The target is pyrroline-5-carboxylate reductase from sordariomyceta.

Target sequence: MVKDILNEPGMAAALTGKLLISICAGVTVDQIQGYLNDEVQQCTIVRAMPNTASLIRESMTVIATSEPPLPPQQASLVTWIFKRIGEVVYLPPTAMDASTALCGSGPAFFALMLEAAIDGAVAMGLPRAEAQRMAAQTMRGASGLVLNGDHPALLRDKVSTPGGCTIGGLLVLEEGRVRGTVARALQ

Starting minibinder sequence: SDEPIIFLVFDVPDDFSPDDSDQELPVTAFDPDGNYTEYEISLSDDDDFFEFEDGGFRLRRRR

Predicted starting complex, target first:
């Protein structure tokens, strides 16, 4: 396991003076620090959690903040590494479990919602292959608008024309308790 | 079969700068079984050296 790897013969010399970046799920910096051989000198430990969207360079990687702060050179390297696979956010160690739930499980929840939208589009008469492309691009566009500064509630309001099908569909979602369901699924 | 990486170990020089495209850094990547690979990362090749895929974070071939 992690402790055994860190204590293999020669590891104390290999880790002394180094930066160790861990992407182990569920293992904190404090736990890794506690596993290190007493002979290890000056090993800086950083925890980072990329997600599966790294395959298309769209990861949301959460990096646990360090106390004391990382030396500037090491902080630059850590950010550079994970910027290769997507976006990076730094949060305190206490936020890592919540971040892992959001960014690690979120893709599966959004994929489920995409499939539902695709099925609805097919029921309305669209061919499935086109419906899949259209739904995925529409979800990407909505998320892109939010990343570009739109508040989600205001975005929703802007497209809800009086008497239109958008507000009608939103009311169906409200009757189905979508807000509470999604919020609880992430917990 | 390739195992996902769990640790990256860097020897970071005091004068490291992400803006210096000539810098090369030795790195050691460890998998869950303690197997490792040693190589050098060049900042002039800012390709995707690493990716997260089924079963975890993995090394990619340089382009």
């Amino acid at each position: 396991m992690v402790k055994d790897i860190l204590n293999e013969p020669g590891m104390a010399a290999a880790l002394t003076g180094k930066l160790l970046i861990s992407i182990c799920a569920g293992v904190t910096v404090d736990q890794i620090q506690g596993y290190l051989n007493d002979e290890v000198q000056q090993c800086t430990i950083v925890r980072a959690m990329p997600n599966t969207a790294s395959l298309i360079r769209e990861s949301m990687t959460v990096i646990a903040t360090s106390e004391p702060p990382l030396p500037p050179q090491q902080a630059s390297l850590v950010t550079w590494i994970f910027k290769r696979i997507g976006e990076v956010v730094y949060l305190p160690p206490t936020a890592m479990d919540a971040s892992t739930a959001l960014c690690g499980s979120g893709p599966a929840f959004f994929a489920l919602m995409l499939e539902a939208a695709i099925d609805g589009a097919v029921a309305m008469g669209l061919p499935r292959a086109e419906a899949q492309r259209m739904a995925a691009q529409t979800m990407r566009g909505a998320s892109g608008l939010v990343l570009n500064g739109d508040h989600p509630a205001l975005l929703r309001d802007k497209v809800s024309t009086p008497g239109g099908c958008t507000i009608g569909g939103l009311l169906v979602l409200e009757e189905g308790r979508v807000r509470g369901t999604v919020a609880r699924a992430l917990q | 079969s390739d195992e996902p990486i769990i640790f990256l170990v860097f020897d970071v020089p005091d004068d490291f700068s992400p803006d210096d495209s000539d810098q090369e850094l030795p790195v050691t990547a460890f998998d869950p079984d303690g197997n490792y690979t040693e190589y050098e990362i060049s900042l002039s090749d800012d390709d995707d050296f690493f990716e997260f895929e089924d079963g975890g974070f993995r090394l990619r071939r340089r382009r």

All structures and binding outcomes here are a model's predictions, and none comes from an experiment.

The first mutant, L8->W with V9->W, is far less likely to bind, by the model. In the template, which is the starting design for now, binder L8 makes a backbone hydrogen bond with target I21, and V9 lies against target L15 and K18. The mutant cannot be placed with confidence, so there are no new contacts to compare. Adjacent tryptophans may be too bulky for this strand.

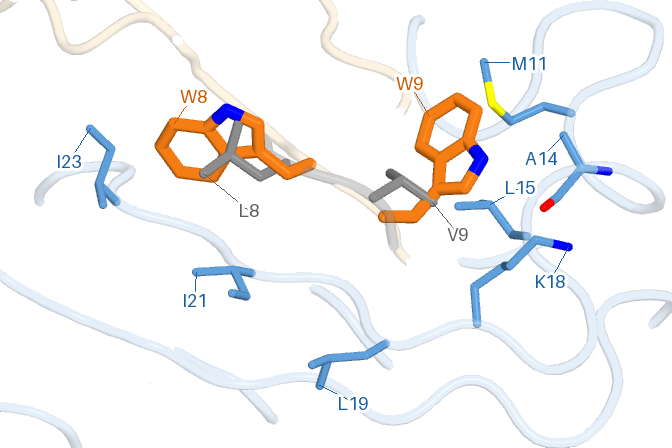
L8->W and V9->W near target L15, K18 and I21, with old side chains gray, new ones orange and target residues blue. These views use one predicted model apiece and draw its polar contacts as dashes; the text goes by what most predictions agree on, which may be fewer bonds.

With L8->V and F16->L, predicted affinity falls. V8 keeps the backbone bond to target I21. Binder F16 lay across target Q73, S76 and L77, whereas leucine reaches only Q73, and binder P18 also leaves S76. Thinner cover of this helix may be the cost, though the valine could contribute.

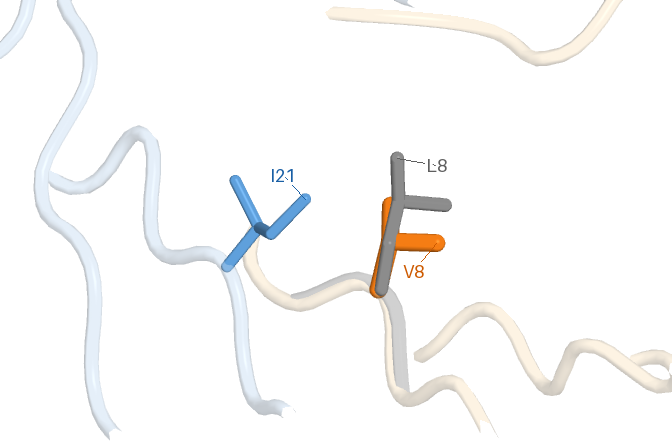
L8->V beside target I21.

P13->N with D14->N leaves the modelled interface about as good as before. Both binder loop residues only graze target Q73, and the asparagines engage little or nothing. Binder V12 gains a backbone bond to target G17 while some packing along the Q73 to L77 helix is lost, so the changes may offset each other.

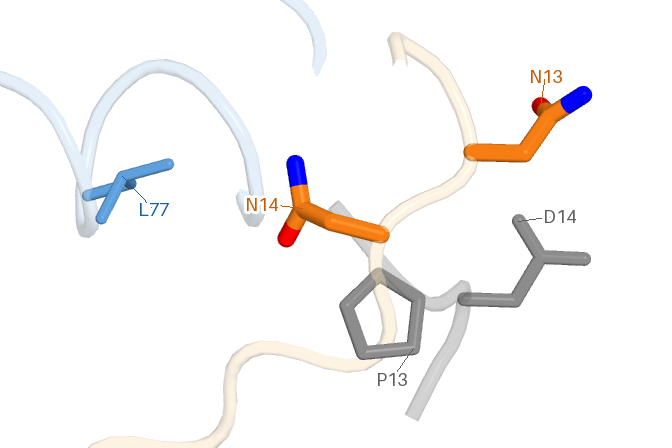
P13->N and D14->N near target L77, with the old binder overlaid on the new pose.

The mutant F16->M, G34->M, R60->E is a much poorer predicted binder. Like leucine before it, M16 holds target Q73 but gives up S76 and L77. M34 gains packing on target I5, and E60 removes a positive charge from beside target R57. Both look helpful, yet binder F49 loses target W80 and binder F57 loses I85. Replacing a flexible glycine might strain the fold, but the replacements cannot be judged separately.

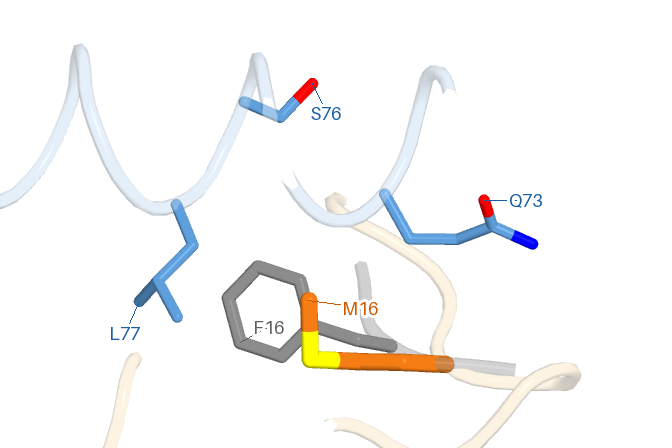
F16->M with target Q73, S76 and L77.

The modelled interface deteriorates sharply with F7->Q, L8->Q and D47->P. Binder F7 spreads over target L6, L20, S22 and C24, while glutamine keeps only S22, to which it hydrogen bonds. Q8 retains the backbone bond to target I21, and P47 settles against target R57. A polar contact is probably poor compensation for uncovering a largely hydrophobic patch.

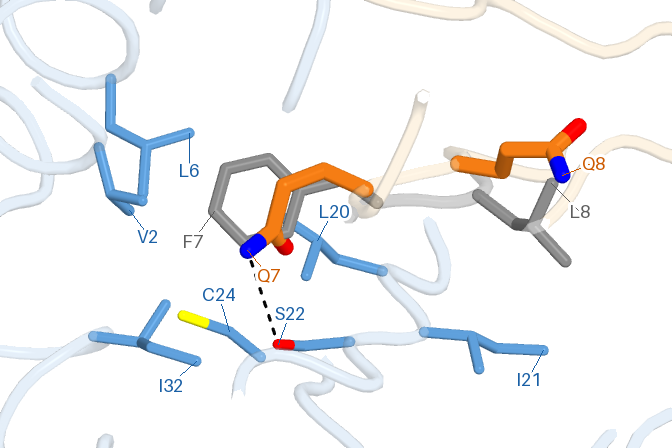
F7->Q and L8->Q among target L6, L20, I21, S22 and C24.

D14->T with E51->Q makes no appreciable difference to predicted affinity. T14 forms a hydrogen bond involving backbone with target Q73, which the aspartate only brushed. Q51 meets target L55, where the glutamate had no lasting partner. These additions seem too peripheral to matter.

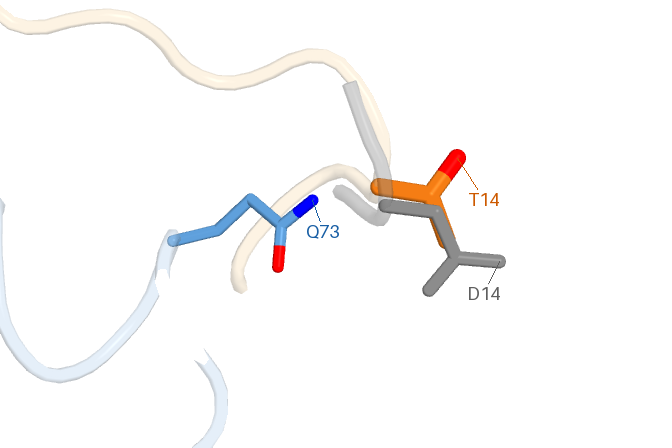
D14->T beside target Q73.

By the model, P18->Y, P32->M and E53->Y give a mutant about as likely to bind as the template. Proline 18 rests on target S76; tyrosine covers S76 and L77 and hydrogen bonds to their backbone. Binder F16 loses target Q73, however, perhaps cancelling the gain. Positions 32 and 53 remain at or beyond the edge of the interface.

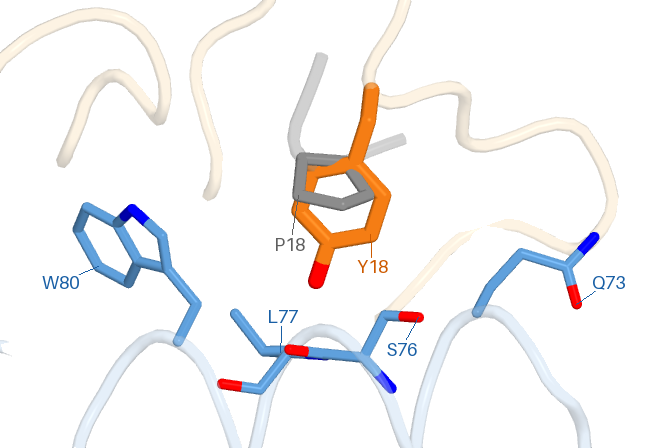
P18->Y with target Q73, S76, L77 and W80.

Predicted binding holds steady with E51->D and R63->N. Neither acid at binder position 51 engages the target. N63 removes a positive charge near target R57, but that repulsion was presumably minor at the end of the chain.

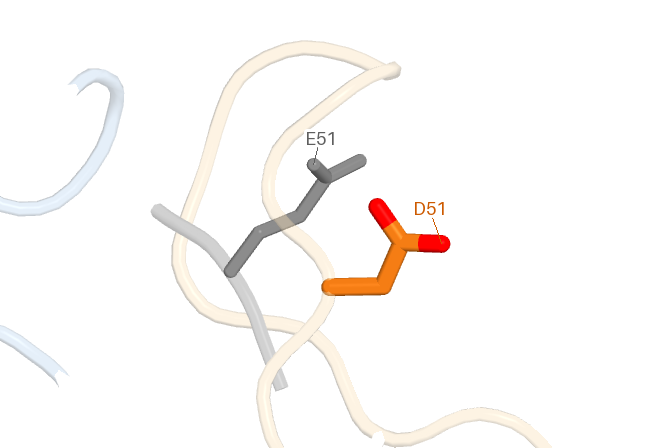
E51->D, with the old binder overlaid on the new pose and no target residue close enough to draw.

The mutant F49->R, E51->V, F52->V is expected to be a stronger binder. F49 lay on target W80; arginine makes no lasting contact, and binder F50 takes up W80 instead. V51, like the glutamate, has no partner. Position 52 trades target N51 and T52 for L55 while keeping S54, and binder D47 gains a salt bridge with target R84. The segment seems to reseat as a whole, so no single replacement can be credited. All three are carried forward in the new template.

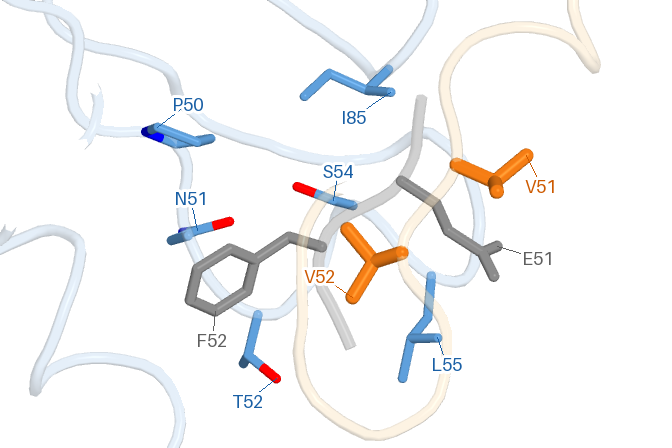
E51->V and F52->V near target N51, T52, S54 and L55.

L8->I with F10->L yields a poorer predicted binder. The backbone bonds to target I21 and L19 both survive. Binder F10 touches target L19, I21, L77 and I81, bridging strand and helix, but leucine falls short of I81. This hydrophobic site probably suits the larger ring, although the isoleucine may share the blame.

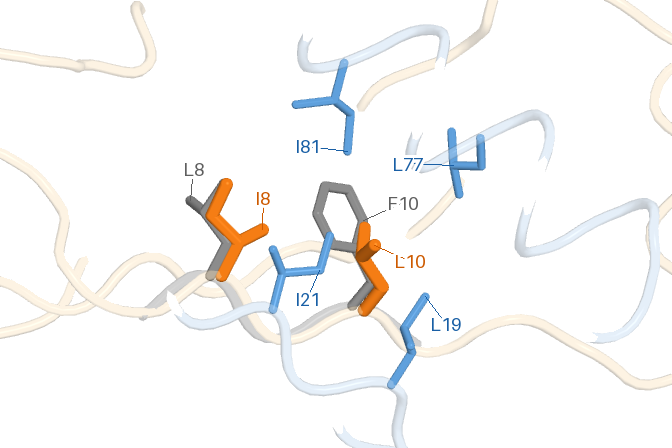
L8->I and F10->L with target L19, I21, L77 and I81.

Predicted affinity also drops with L8->I, S42->D and L43->V. I8 still pairs with target I21, D42 skims target W80 as serine did, and V43 keeps leucine's packing on W80 while adding a hydrogen bond involving backbone. Elsewhere, binder F10 loses its packing on target L19, and the salt bridge from binder D47 to target R84 disappears. Every mutant lacking L8 has done worse, hinting that its shape matters, but it has never been changed alone.

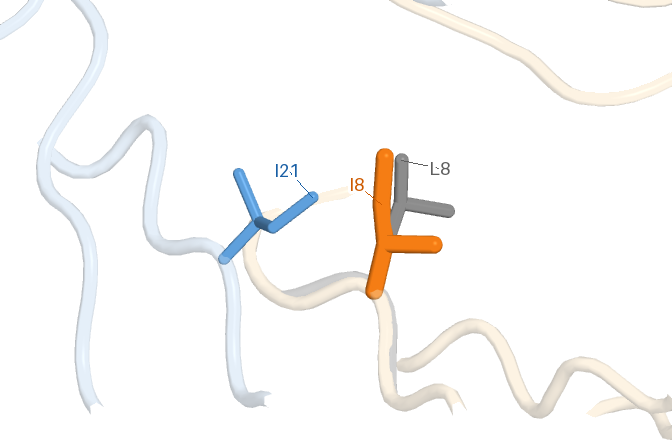
L8->I beside target I21.

F7->L, V12->M and E53->I make binding less likely, by the model. Leucine 7 retains target L20 and S22 but loses V2, L6 and C24. M12 exchanges target L19 for Q73 and L77 while keeping Q74, I53 stays clear of the target, and the salt bridge to target R84 is lost. Taken with the glutamine result, this suggests that position 7 needs breadth as well as hydrophobicity.

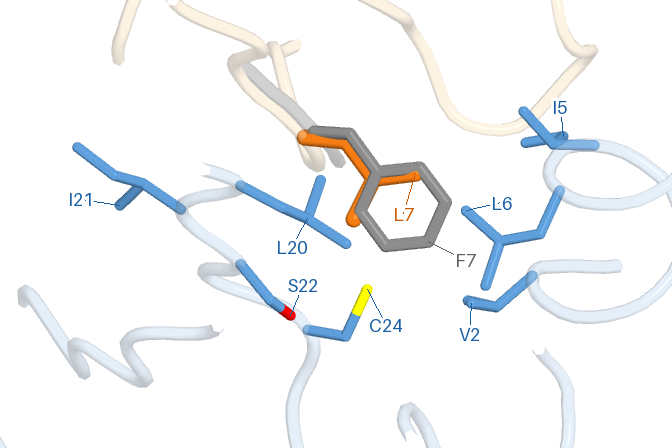
F7->L among target V2, L6, L20, S22 and C24.

For F30->Y with L43->V, the modelled interface neither improves nor deteriorates appreciably. Tyrosine sits on target M11 as phenylalanine did, and valine stands in for leucine on target W80. Both sites appear to tolerate these conservative replacements.

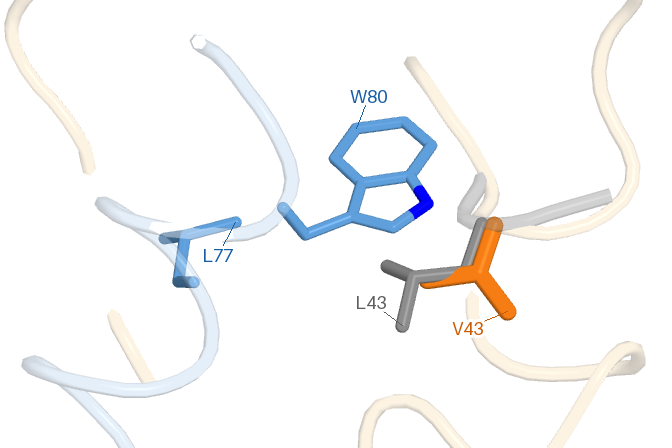
L43->V near target L77 and W80.

Pairing F30->Y with F57->L raises predicted affinity. Y30 again rests on target M11. Binder F57 touched target I23 and I85; leucine keeps I23, and binder V52 now reaches I85. Since Y30 brought no evident gain in the previous mutant, the smaller residue at 57 is the likelier cause, perhaps by making room for V52, though it is not tested alone. Both replacements join the template.

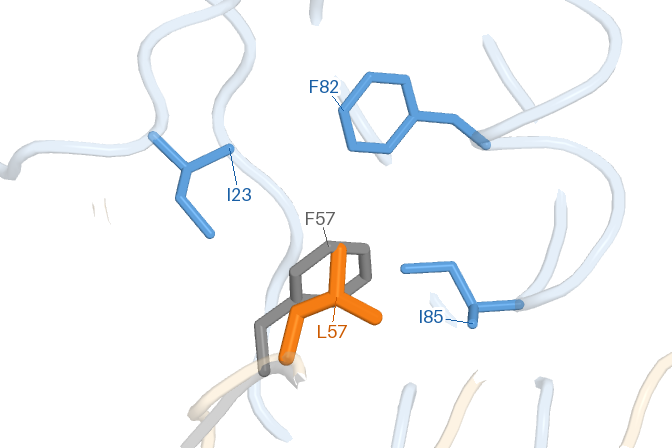
F57->L with target I23, F82 and I85.

The mutant L43->V, D48->F is expected to be a weaker binder. V43 stays on target W80. Binder D48 only grazed target R57, and phenylalanine only grazes R84, but neighbouring D47 loses its bonds to both arginines. Because V43 was tolerated earlier, a disturbance of this acidic loop by F48 is the more plausible explanation.

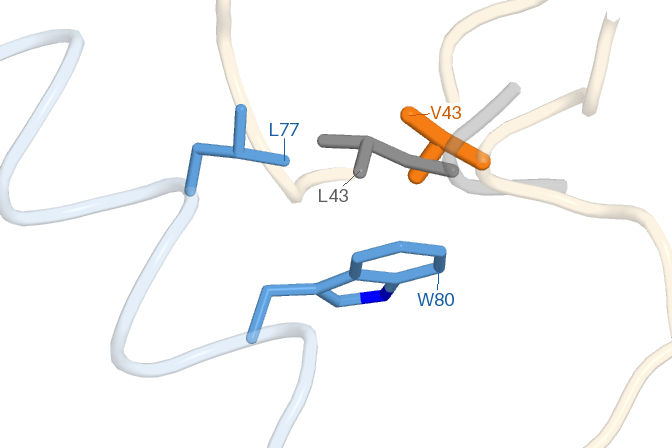
L43->V shown with target L77 and W80.

Predicted affinity falls steeply with L43->V, D47->G and F50->P. V43 keeps target W80, but G47 gives up aspartate's hydrogen bond to target R57 and salt bridge to R84. Binder F50 had a backbone-mediated bond to R57 and nestled against target W80, I81 and R84; proline merely brushes I85. Lacking both the aromatic ring and a backbone NH, proline probably unseats this strand, compounding the loss of the acid.

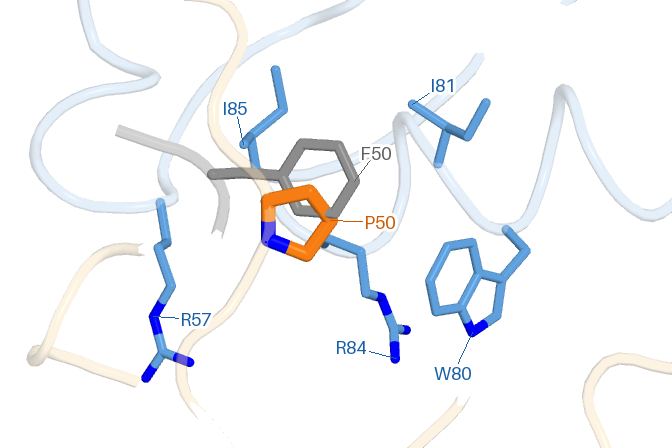
F50->P among target R57, W80, I81, R84 and I85.

With D31->N and F50->D, the modelled interface deteriorates greatly. Binder position 31 just skims target I5 either way. D50 keeps none of phenylalanine's contacts, binder D47 parts from target R57 and R84, and binder R58 ends up near the like-charged R57. Despite the nearby arginines, an acid seems unable to substitute for a ring against target W80 and I81.

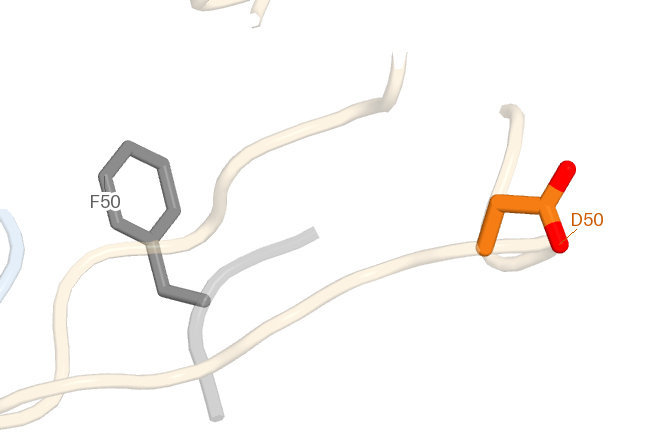
F50->D, with the old binder overlaid on the new pose and no target residue near enough to draw.

The best design overall carries F30->Y, F49->R, E51->V, F52->V and F57->L. It is a far better predicted binder than the starting design, and its interface is modelled with confidence.

Final sequence: SDEPIIFLVFDVPDDFSPDDSDQELPVTAYDPDGNYTEYEISLSDDDDRFVVEDGGLRLRRRR

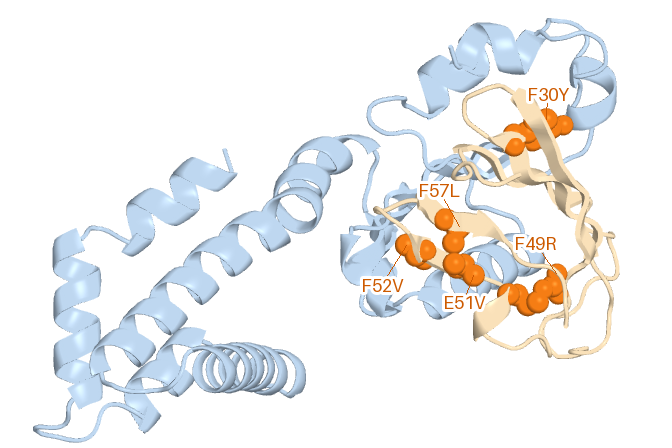
The whole final complex, with the target pale blue, the binder pale orange and side chains that differ from the start as orange spheres.

For this target, the predictions favor a binder strand whose backbone pairs through positions 6, 8 and 10 with target I23, I21 and L19, flanked by broad hydrophobic side chains. Phenylalanine is preferred at binder position 7, over target L6, L20, S22 and C24; at 10, between the target strand and L77 and I81; and at 50, against target W80, I81 and R84. Binder L8 and F16 are worth keeping, as is an acidic D47 facing target R84. Smaller aliphatic residues are favored at 52 and 57, around target L55, I85 and I23. Position 30 accepts phenylalanine or tyrosine on target M11, and 43 accepts leucine or valine on target W80.

The predictions disfavor paired tryptophans at 8 and 9, smaller or polar residues in place of F7, F10, F16 and F50, proline at 50, and loss of the acids at 47 and 48. Extra contacts from positions 14, 18 and 51 bring no evident gain. Because every mutant combines replacements, each single-position preference remains an inference.